The target is a dinitrogenase iron-molybdenum cofactor biosynthesis domain-containing protein from Acidobacteriota, possibly just one domain of it.

Target sequence: MKRIAIPLVGGKFSEHFGGAEQFALVAVDETTKKPTSIEVTAAPPHARGAFPAWLRERRVDAVIVGGIGGRASSMFSAYGIDVVTGVAGGDPAVLATAYVAGELSSRGSRCEGGHLHDCDHHEHP

The starting binder is a 115-residue nanobody, numbered sequentially along its chain: QVQLQESGGGLVQAGGSLRLSCAASGSSVSTNIVTWYRQAPGKQREWVATMFSGGSIVYASSVEGRFTLSRDNAKNTVYLQMNSLKPEDTAVYYCNLVAGPKEYWGQGTQVTVSS

Predicted starting complex, target first:
């Protein structure tokens, strides 16, 4: 079972990780590729490093975002939490099941918030 | 103040149908996330279905094809239509609404499916 976090604003997928008001926490069965639970819960109070630490405590395996800051990305890397970047939208359950199915990967040209080695990519999506 | 009122529960024979309602006040069902959970005696609360603010709906596999979630924005109410009910559907059904930084819960409505 994989636990996938999707940041939300106004109950919809938020491309900006740091601006999340809520998270959809979707548990997906790795064999059936179907959700086994969905919990939508308020994000913790905004503070530096609060979101990655909070998600680690909830045993999240991956986070799906449009863009993410370098600090948060480094923290997720240190925690062993996968980050999928460059996602433009979608329903949280669809995104989470696509991730577990291996059908969702980073479409990254978000260099301002990405890793240094990723900044050598072309500006084209 | 946000309040949720569930209704529509009762006793029904296996194979029957019920429609549950979750009427909200103080917050809109159309702009927030509404989830149904259920809890049978002695068991942990189980996720049933979620309607996201954009209108997309996801069901637990145990109810998919039998339960349908819908909303009536004018009445600020979410409905759970439950068809082909089975004894294992017996539980207290809870409505949950997430708006901004807070979760809200109704008091629950009992559904009992006799064999």
């Amino acid at each position: 079972m994989k636990r996938i976090a999707i940041p939300l604003v106004g109950g919809k997928f938020s491309e900006h990780f740091g601006g999340a008001e809520q998270f959809a926490l979707v548990a997906v069965d790795e064999t059936t590729k179907k959700p086994t639970s969905i919990e939508v819960t308020a994000a913790p109070p905004h503070a530096r490093g609060a979101f990655p630490a909070w998600l680690r405590e909830r045993r999240v395996d991956a986070v799906i975002v449009g863009g993410i800051g370098g600090r948060a990305s480094s923290m997720f890397s240190a925690y062993g939490i996968d980050v999928v970047t460059g996602v433009a939208g979608g329903d949280p359950a669809v995104l989470a099941t696509a991730y577990v199915a291996g059908e969702l990967s980073s479409r990254g040209s978000r260099c301002e918030g990405g890793h240094l080695h990723d900044c050598d990519h072309h500006e084209h999506p | 103040q946000v309040q949720l009122q569930e209704s529509g529960g009762g006793l029904v024979q296996a194979g029957g149908s019920l429609r549950l309602s979750c009427a909200a006040s103080g917050s809109s069902v159309s702009t927030n996330i509404v989830t149904w959970y259920r809890q049978a005696p002695g068991k942990q609360r189980e996720w049933v279905a979620t309607m996201f603010s954009g209108g997309s709906i996801v069901y637990a596999s145990s109810v998919e094809g039998r339960f349908t979630l819908s909303r009536d924005n004018a009445k600020n109410t979410v409905y759970l239509q439950m068809n082909s009910l089975k004894p294992e559907d017996t539980a207290v059904y809870y409505c949950n609404l997430v708006a901004g930084p807070k979760e809200y819960w109704g008091q629950g409505t009992q559904v009992t499916v006799s064999s």

The site on the target spans strand residues, including Gln22, Ile38 and Val40, loop residues such as Gly10, Gly11 and Asp91, and a helical stretch from Pro92 to Val94. The nanobody meets it with its three binding loops (CDR1, CDR2 and CDR3) and its framework residues Tyr37 and Trp47. All structures here, and all verdicts on whether binding rises, falls or holds, are computed rather than measured. Each variant mutates the best design so far and is compared with it.

## Variant 1

Is the V58I, G100N variant predicted to bind less well than the starting design?

Result: No, about as well, and the starting design stays. In CDR2, Val58 lies against the target's Ile38 and Ala93, whereas Ile58 meets its Pro35, Ala93, Val94 and Thr97. In CDR3, the backbone hydrogen bond from Gly100 to the target's Gln22 disappears, and Asn100 only grazes its Ser105 and Arg107. The nanobody docks differently, so these are not simple local swaps.

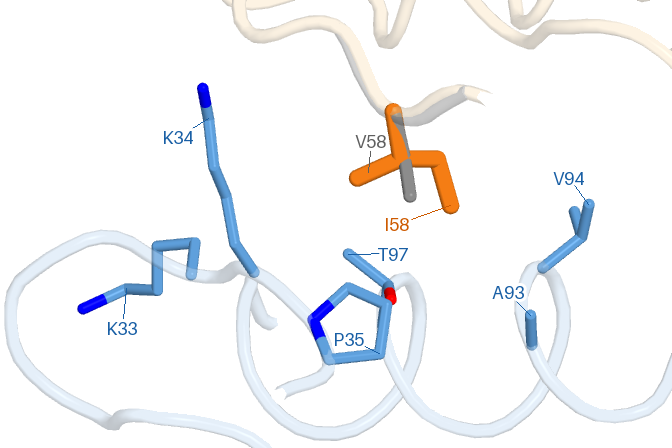
V58I near the target's Pro35, Ala93, Val94 and Thr97, with the old binder overlaid on the new pose (in close-ups, old side chains are gray, new ones orange and target residues blue). The close-ups each come from a single predicted structure, whose polar contacts are dashed; the text counts only contacts that most of the models share.

## Variant 2

Say we engineer S53F into the binder. Is the prediction gain, loss or no real change?

Result: Loss. Ser53 in CDR2 rests on the target's Gly11 and hydrogen-bonds to the backbone of its Gly10 and Gly11. The variant has no reliably modelled complex. Phenylalanine lacks the hydroxyl and is probably too bulky this close to a backbone.

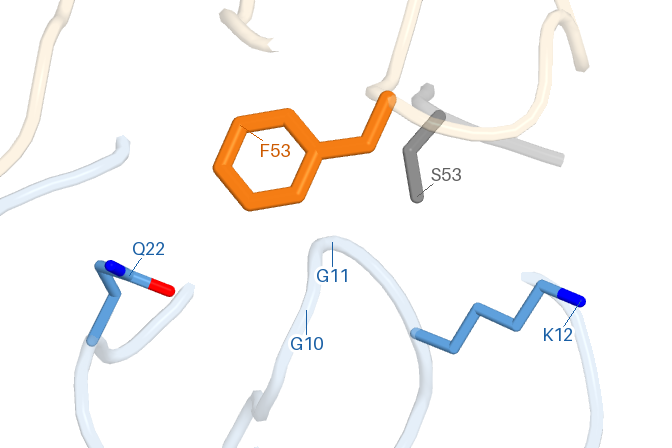
S53F beside the target's Gly10, Gly11, Lys12 and Gln22.

## Variant 3

Does the T50V, F52N, P101K variant retain less predicted affinity than the best design so far?

Result: Yes, less. The binder's Phe52 (CDR2) presses against the target's Ile38 and Pro92, while its Thr50 (CDR2) and Pro101 (CDR3) only brush the target's Ile38 and Ala42, respectively. The variant cannot be placed with confidence. Losing the hydrophobic ring is a plausible cause, though the mutations are not separated.

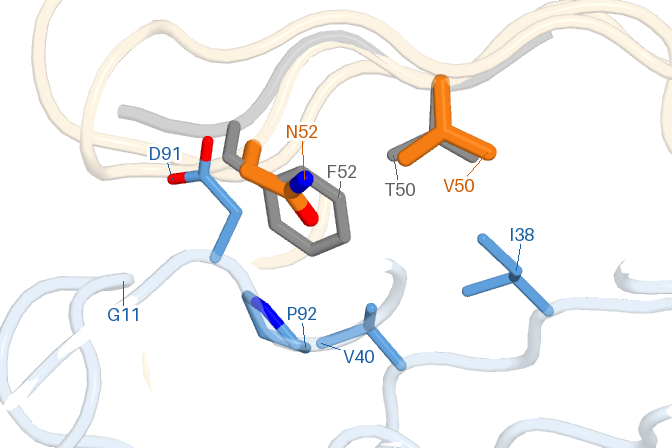
F52N and T50V overlaid on the earlier pose, near the target's Ile38, Val40 and Pro92.

## Variant 4

Which direction does predicted binding move with V58E?

Result: Downward. The binder's Val58 sits against the target's nonpolar Ile38 and Ala93, and with glutamate no dependable complex emerges. A negative charge is probably costly on this greasy patch, especially with the target's Asp91 nearby.

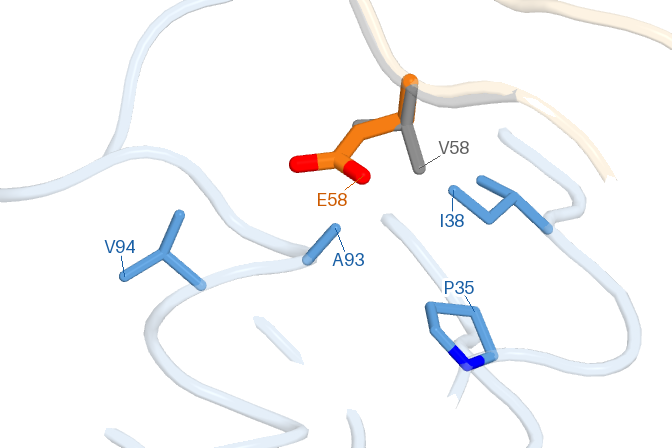
V58E overlaid on the earlier pose, near the target's Pro35, Ile38, Ala93 and Val94.

## Variant 5

How do S56Y and G100M together rate for predicted binding?

Result: Harmful, most likely. In the binder, Ser56 (CDR2) hydrogen-bonds to the target's Asp91, and Gly100 bonds through its backbone to the target's Gln22. Both become much larger, and the docking turns uncertain. Either mutation could be responsible.

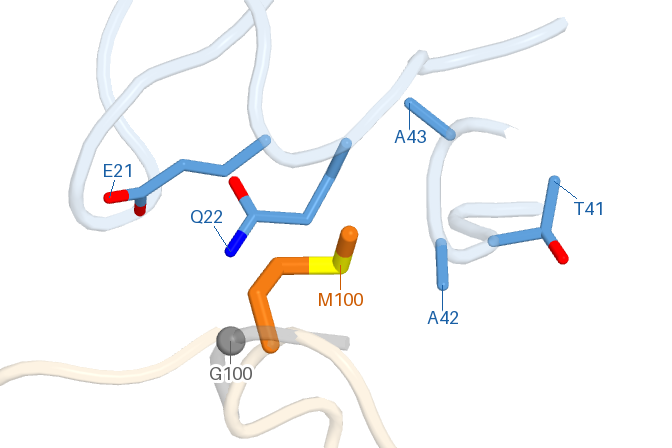
G100M overlaid on the earlier pose, near the target's Glu21, Gln22 and Ala42.

## Variant 6

Would dropping S56R from the panel mean missing a better predicted binder?

Result: Yes, keep it. Predicted binding improves greatly, making this the best design so far. Where the binder's Ser56 offers the target's Asp91 a hydrogen bond, Arg56 forms a salt bridge and lies along both Asp91 and Val94. The charge pairing and added packing apparently outweigh the loss of the bond from binder Ser53 to target Gly10.

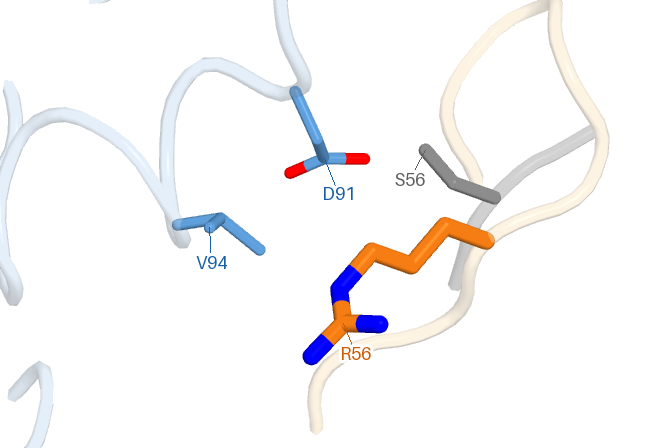
S56R with the target's Asp91 and Val94.

## Variant 7

Is the F52A variant expected to bind less well than the best design so far?

Result: Yes, far less well. Alanine removes the binder ring that covers the target's Ile38 and Pro92, and no trustworthy complex is found. Because this mutation comes alone, it is good evidence that the modelled interface depends on Phe52.

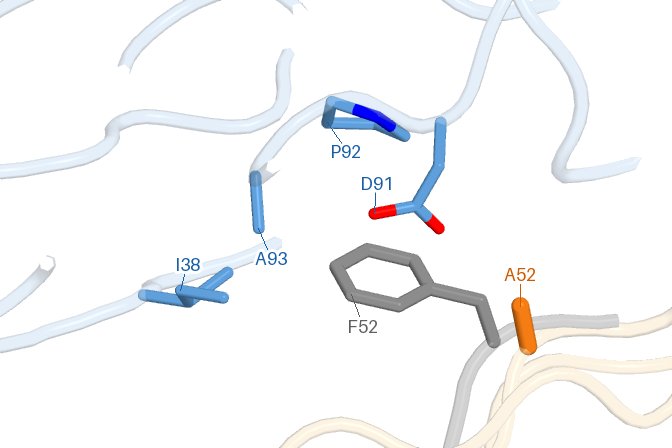
F52A facing the target's Ile38, Asp91, Pro92 and Ala93.

## Variant 8

Suppose we introduce F52Y and V98S. Does predicted binding gain, lose or hold?

Result: It loses heavily, with no convincing placement on the target. The binder's Tyr52 keeps a ring but brings a hydroxyl toward the target's Ile38 and Pro92. In CDR3, serine replaces Val98, which nestles against the target's Gln22 and Val40. Both mutations add polarity at packing positions, and either might be the problem.

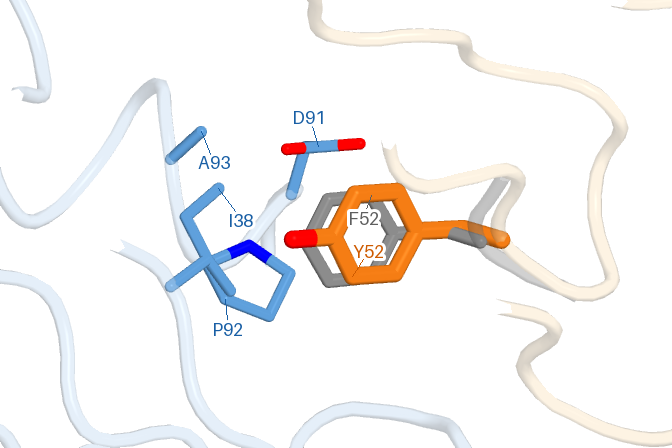
F52Y overlaid on the earlier pose, near the target's Ile38 and Pro92.

## Variant 9

Does the T31E, R56K, V98N variant keep less predicted affinity than the best design so far?

Result: Yes, much less, and its position on the target is unresolved. The binder's Thr31 (CDR1) only skims the target's Gly10. Lys56 keeps the positive charge but may not reproduce arginine's pairing with the target's Asp91, and Asn98 puts a polar group where valine meets the target's Gln22 and Val40. No single cause can be picked out.

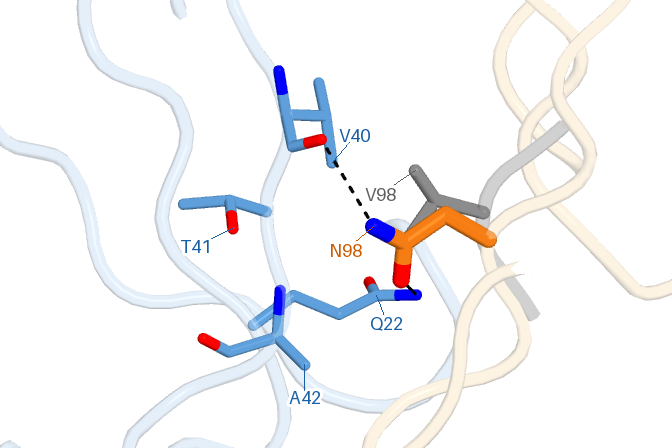
V98N near the target's Gln22, Val40, Thr41 and Ala42.

## Variant 10

Which way does predicted binding go with I33V?

Result: Upward, and the mutation is carried forward. In CDR1, Val33 touches the same target residues as isoleucine, Gly11 and Val40. The binder's Ser53 regains its bond to the target's Gly10 backbone, while its Arg56 leaves the target's Val94. Trimming one carbon may let the neighbouring loop settle more comfortably.

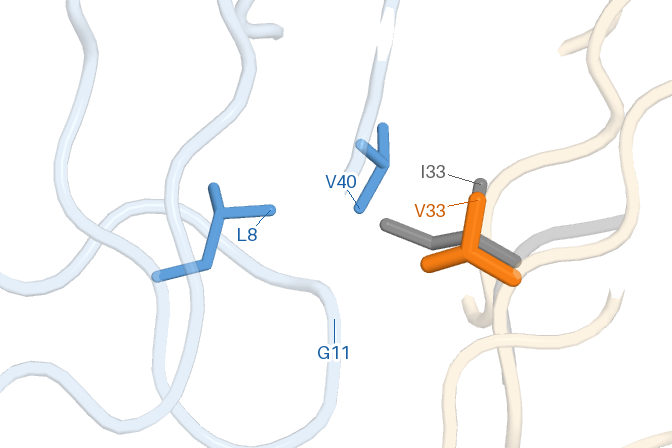
I33V among the target's Leu8, Gly11 and Val40.

## Variant 11

Rate V58Y with P101R for their computed effect on binding.

Result: Beneficial, most likely, and both are kept. The binder's Tyr58 preserves valine's contacts with the target's Ile38 and Ala93, and also touches and hydrogen-bonds to its Asp91. Tyrosine seems suited to a nonpolar patch with an acidic rim.

The binder's Pro101 is only loosely near the target's Glu21 and Ala42, whereas Arg101 lies against Glu21 and bonds to the target's Ala20 backbone. In the framework, Tyr37 loses its bond to the target's Ile38 backbone and Trp47 leaves the target's Pro35. The two mutations share the credit.

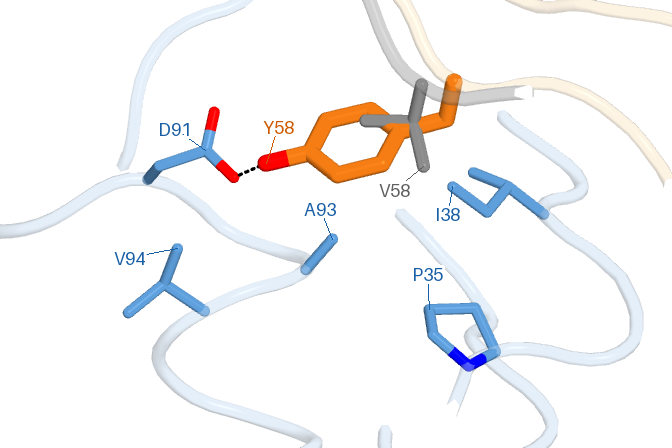
V58Y with the target's Ile38, Asp91 and Ala93.

## Variant 12

I'm tempted to drop the T50Y, F52V, Y58N variant. Would I miss a better predicted binder?

Result: No, drop it. Predicted binding falls steeply, and no reliable complex forms in the model. The binder gives up the Phe52 ring, now on the target's Ile38, Val40 and Pro92, and the Tyr58 ring on its Ile38, Asp91 and Ala93. A new ring at binder position 50, where threonine scarcely reaches the target's Ile38, does not compensate.

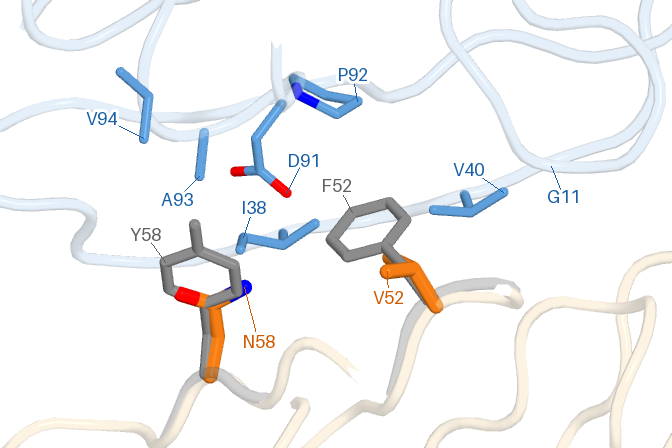
Y58N and F52V overlaid on the earlier pose, near the target's Ile38, Asp91, Pro92 and Ala93.

## Variant 13

Is the G100F variant predicted to bind less well than the best design so far?

Result: Yes, far less well, with no credible docking. The binder's Gly100 brings its backbone close enough to bond to the target's Gln22. A large ring probably crowds this approach or disfavors a loop shape that glycine allows.

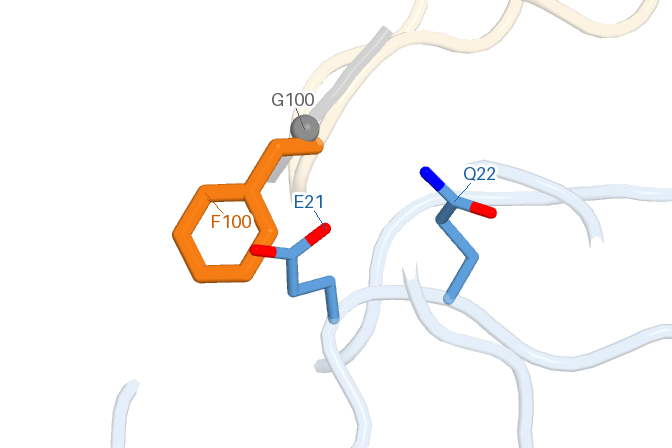
G100F overlaid on the earlier pose, beside the target's Glu21 and Gln22.

## Variant 14

Say we build in V33F. Predicted gain, loss or no real change?

Result: Loss. The binder's Phe33 keeps valine's contacts with the target's Gly11 and Val40 and adds its Leu8 and Gln22. Elsewhere, binder Trp47 reaches target Glu39, and binder Thr50 bonds to the target's Ile38 backbone. However, the binder's Val98 shifts from the target's Gln22 to Ala42, and its Glu103 leaves the target's Thr41. The ring may nudge CDR3 aside, so extra contacts need not mean a better fit.

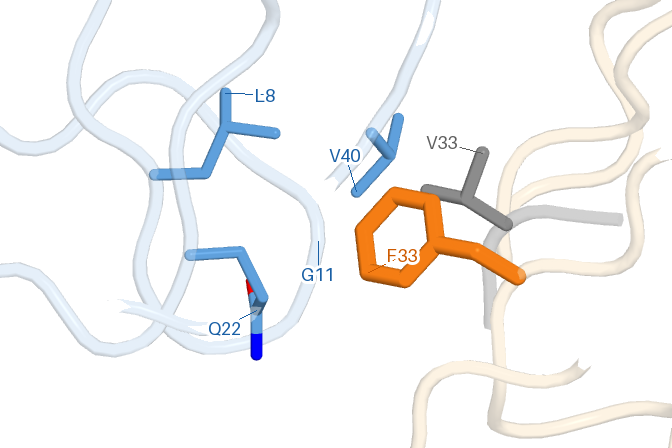
V33F among the target's Leu8, Gly11, Gln22 and Val40.

## Variant 15

Does the G100T, K102S variant retain less computed affinity than the best design so far?

Result: Yes, much less. The binder's Thr100 keeps the backbone bond to the target's Gln22, and Ser102, like lysine before it, hardly meets the target's Ala42. These local contacts do not explain the drop. Farther away, binder Tyr58 loses its hold on target Asp91 and binder Glu103 leaves target Thr41, suggesting a wider shift.

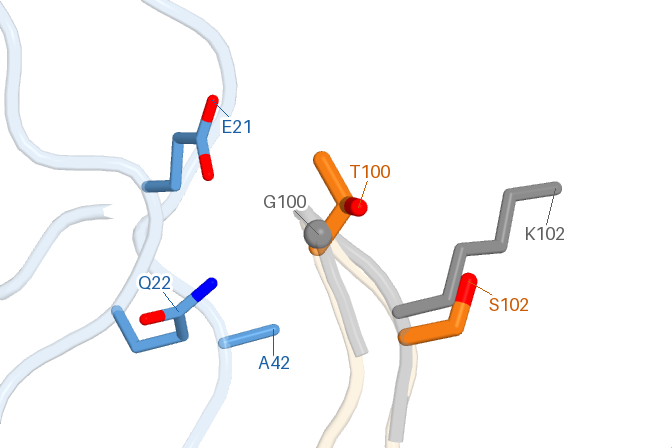
G100T and K102S near the target's Glu21, Gln22 and Ala42.

## Variant 16

Where does predicted binding move with T31I, R56S and A99Q?

Result: Upward, and all three are carried forward. By now the binder's Arg56 merely rests against the target's Asp91, without its salt bridge, and Ser56 restores a hydrogen bond there. The binder's Ile31 makes no lasting contact where threonine grazes the target's Gly10, and its Gln99, like alanine, only brushes the target's Gln22.

Meanwhile, binder Asn32 gains contact with target Gly10 and a hydrogen bond to target Gln22, and binder Thr50 settles onto target Ile38. The benefit may be partly indirect and cannot be assigned to one mutation.

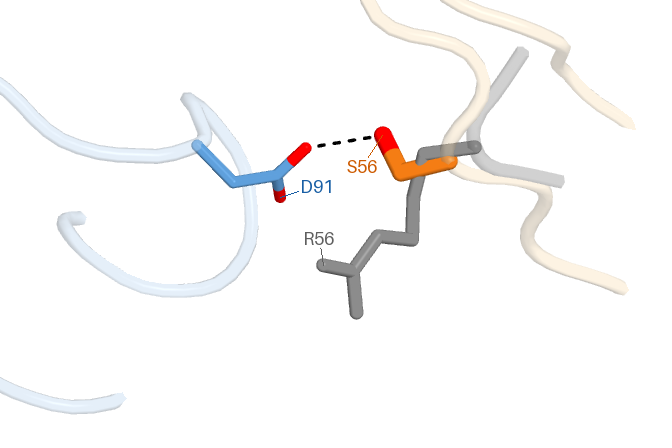
R56S beside the target's Asp91.

## Variant 17

How does V33Y rate as a change to predicted binding?

Result: Harmful, most likely. The binder's Tyr33 touches the target's Val40, as valine does. Binder Val98 gains target Thr41, and binder Glu103 bonds to the target's Ala42 backbone. But the binder's Asn32 loses the target's Gly10 and Gln22, and its Phe52 loses the target's Ala24. As with phenylalanine, a ring here seems to unsettle its neighbours.

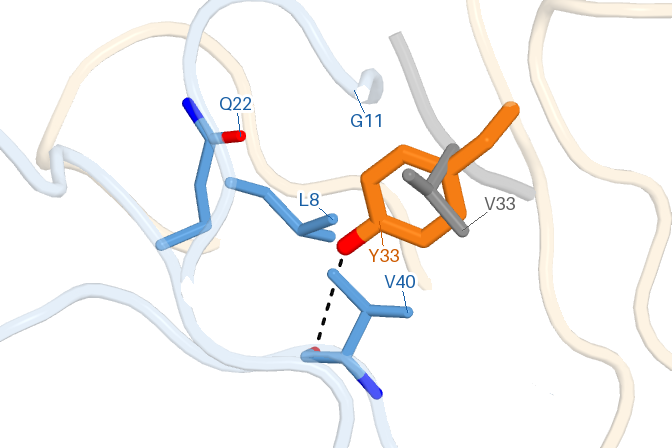
V33Y among the target's Leu8, Gly11, Gln22 and Val40.

## Variant 18

Would leaving out the V33I, R101P variant mean missing a better predicted binder?

Result: No, predicted binding declines sharply with these two reversions. The binder's Ile33 adds the target's Gly11 to its Val40 contact. Pro101 stays against the target's Glu21 and makes a backbone bond to its Gln22, but arginine's bond to the target's Ala20 is gone.

Binder Glu103 gains a bond to the target's Ala42 backbone, while binder Asn32 and Trp47 lose theirs to target Gln22 and Ile38, and binder Phe52 leaves target Ala24. The loss fits the earlier preference for Val33, though either reversion may contribute.

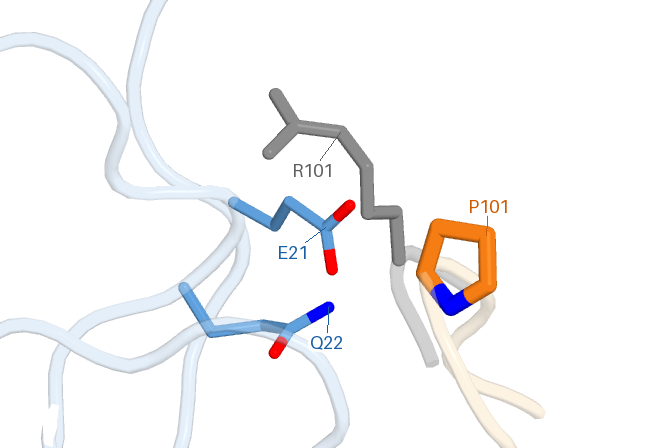
R101P beside the target's Glu21 and Gln22, with the old binder overlaid on the new pose.

## The best design

Variant 16 is the best overall, with a confidently modelled interface and far better predicted binding than the start. It carries T31I, I33V, V58Y, A99Q and P101R, with position 56 back at serine.

Final sequence: QVQLQESGGGLVQAGGSLRLSCAASGSSVSINVVTWYRQAPGKQREWVATMFSGGSIYYASSVEGRFTLSRDNAKNTVYLQMNSLKPEDTAVYYCNLVQGRKEYWGQGTQVTVSS

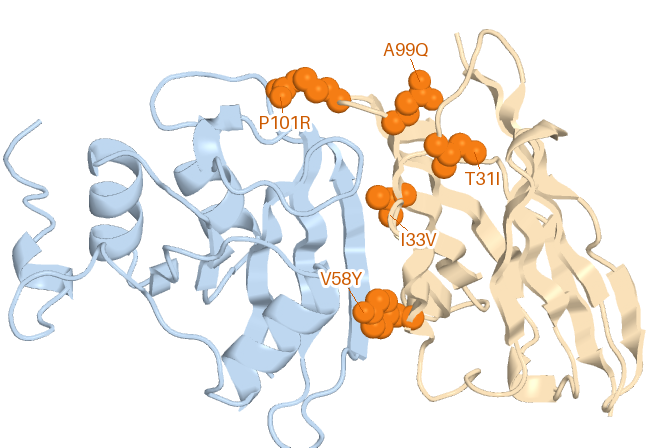
The final complex, with the target pale blue, the binder pale orange and side chains that differ from the start as orange spheres.

## What this target wants

The predictions favor hydrophobic cover for the target's Ile38, Val40, Pro92 and Ala93, supplied by the binder's Trp47, Thr50, Phe52, Tyr58 and Val98. The case is clearest for phenylalanine at 52. Binder position 33 does best with a compact valine.

Around this core, they favor well-placed hydrogen bonds. The binder's small Ser53 suits the target's Gly10 and Gly11 backbone, while its Asn32 and Gly100 engage the target's Gln22. The target's Asp91 welcomes donors: tyrosine at binder position 58, and arginine or serine at 56, depending on the surrounding design. The binder's Arg101 and Glu103 extend the interface to the target's Ala20, Glu21 and Thr41.

In the binder, the predictions argue against aromatic rings at 33, 53 and 100, shrinking Phe52, and glutamate at 58. Polar replacements for Val98 also look unfavorable, although they appear only alongside other mutations.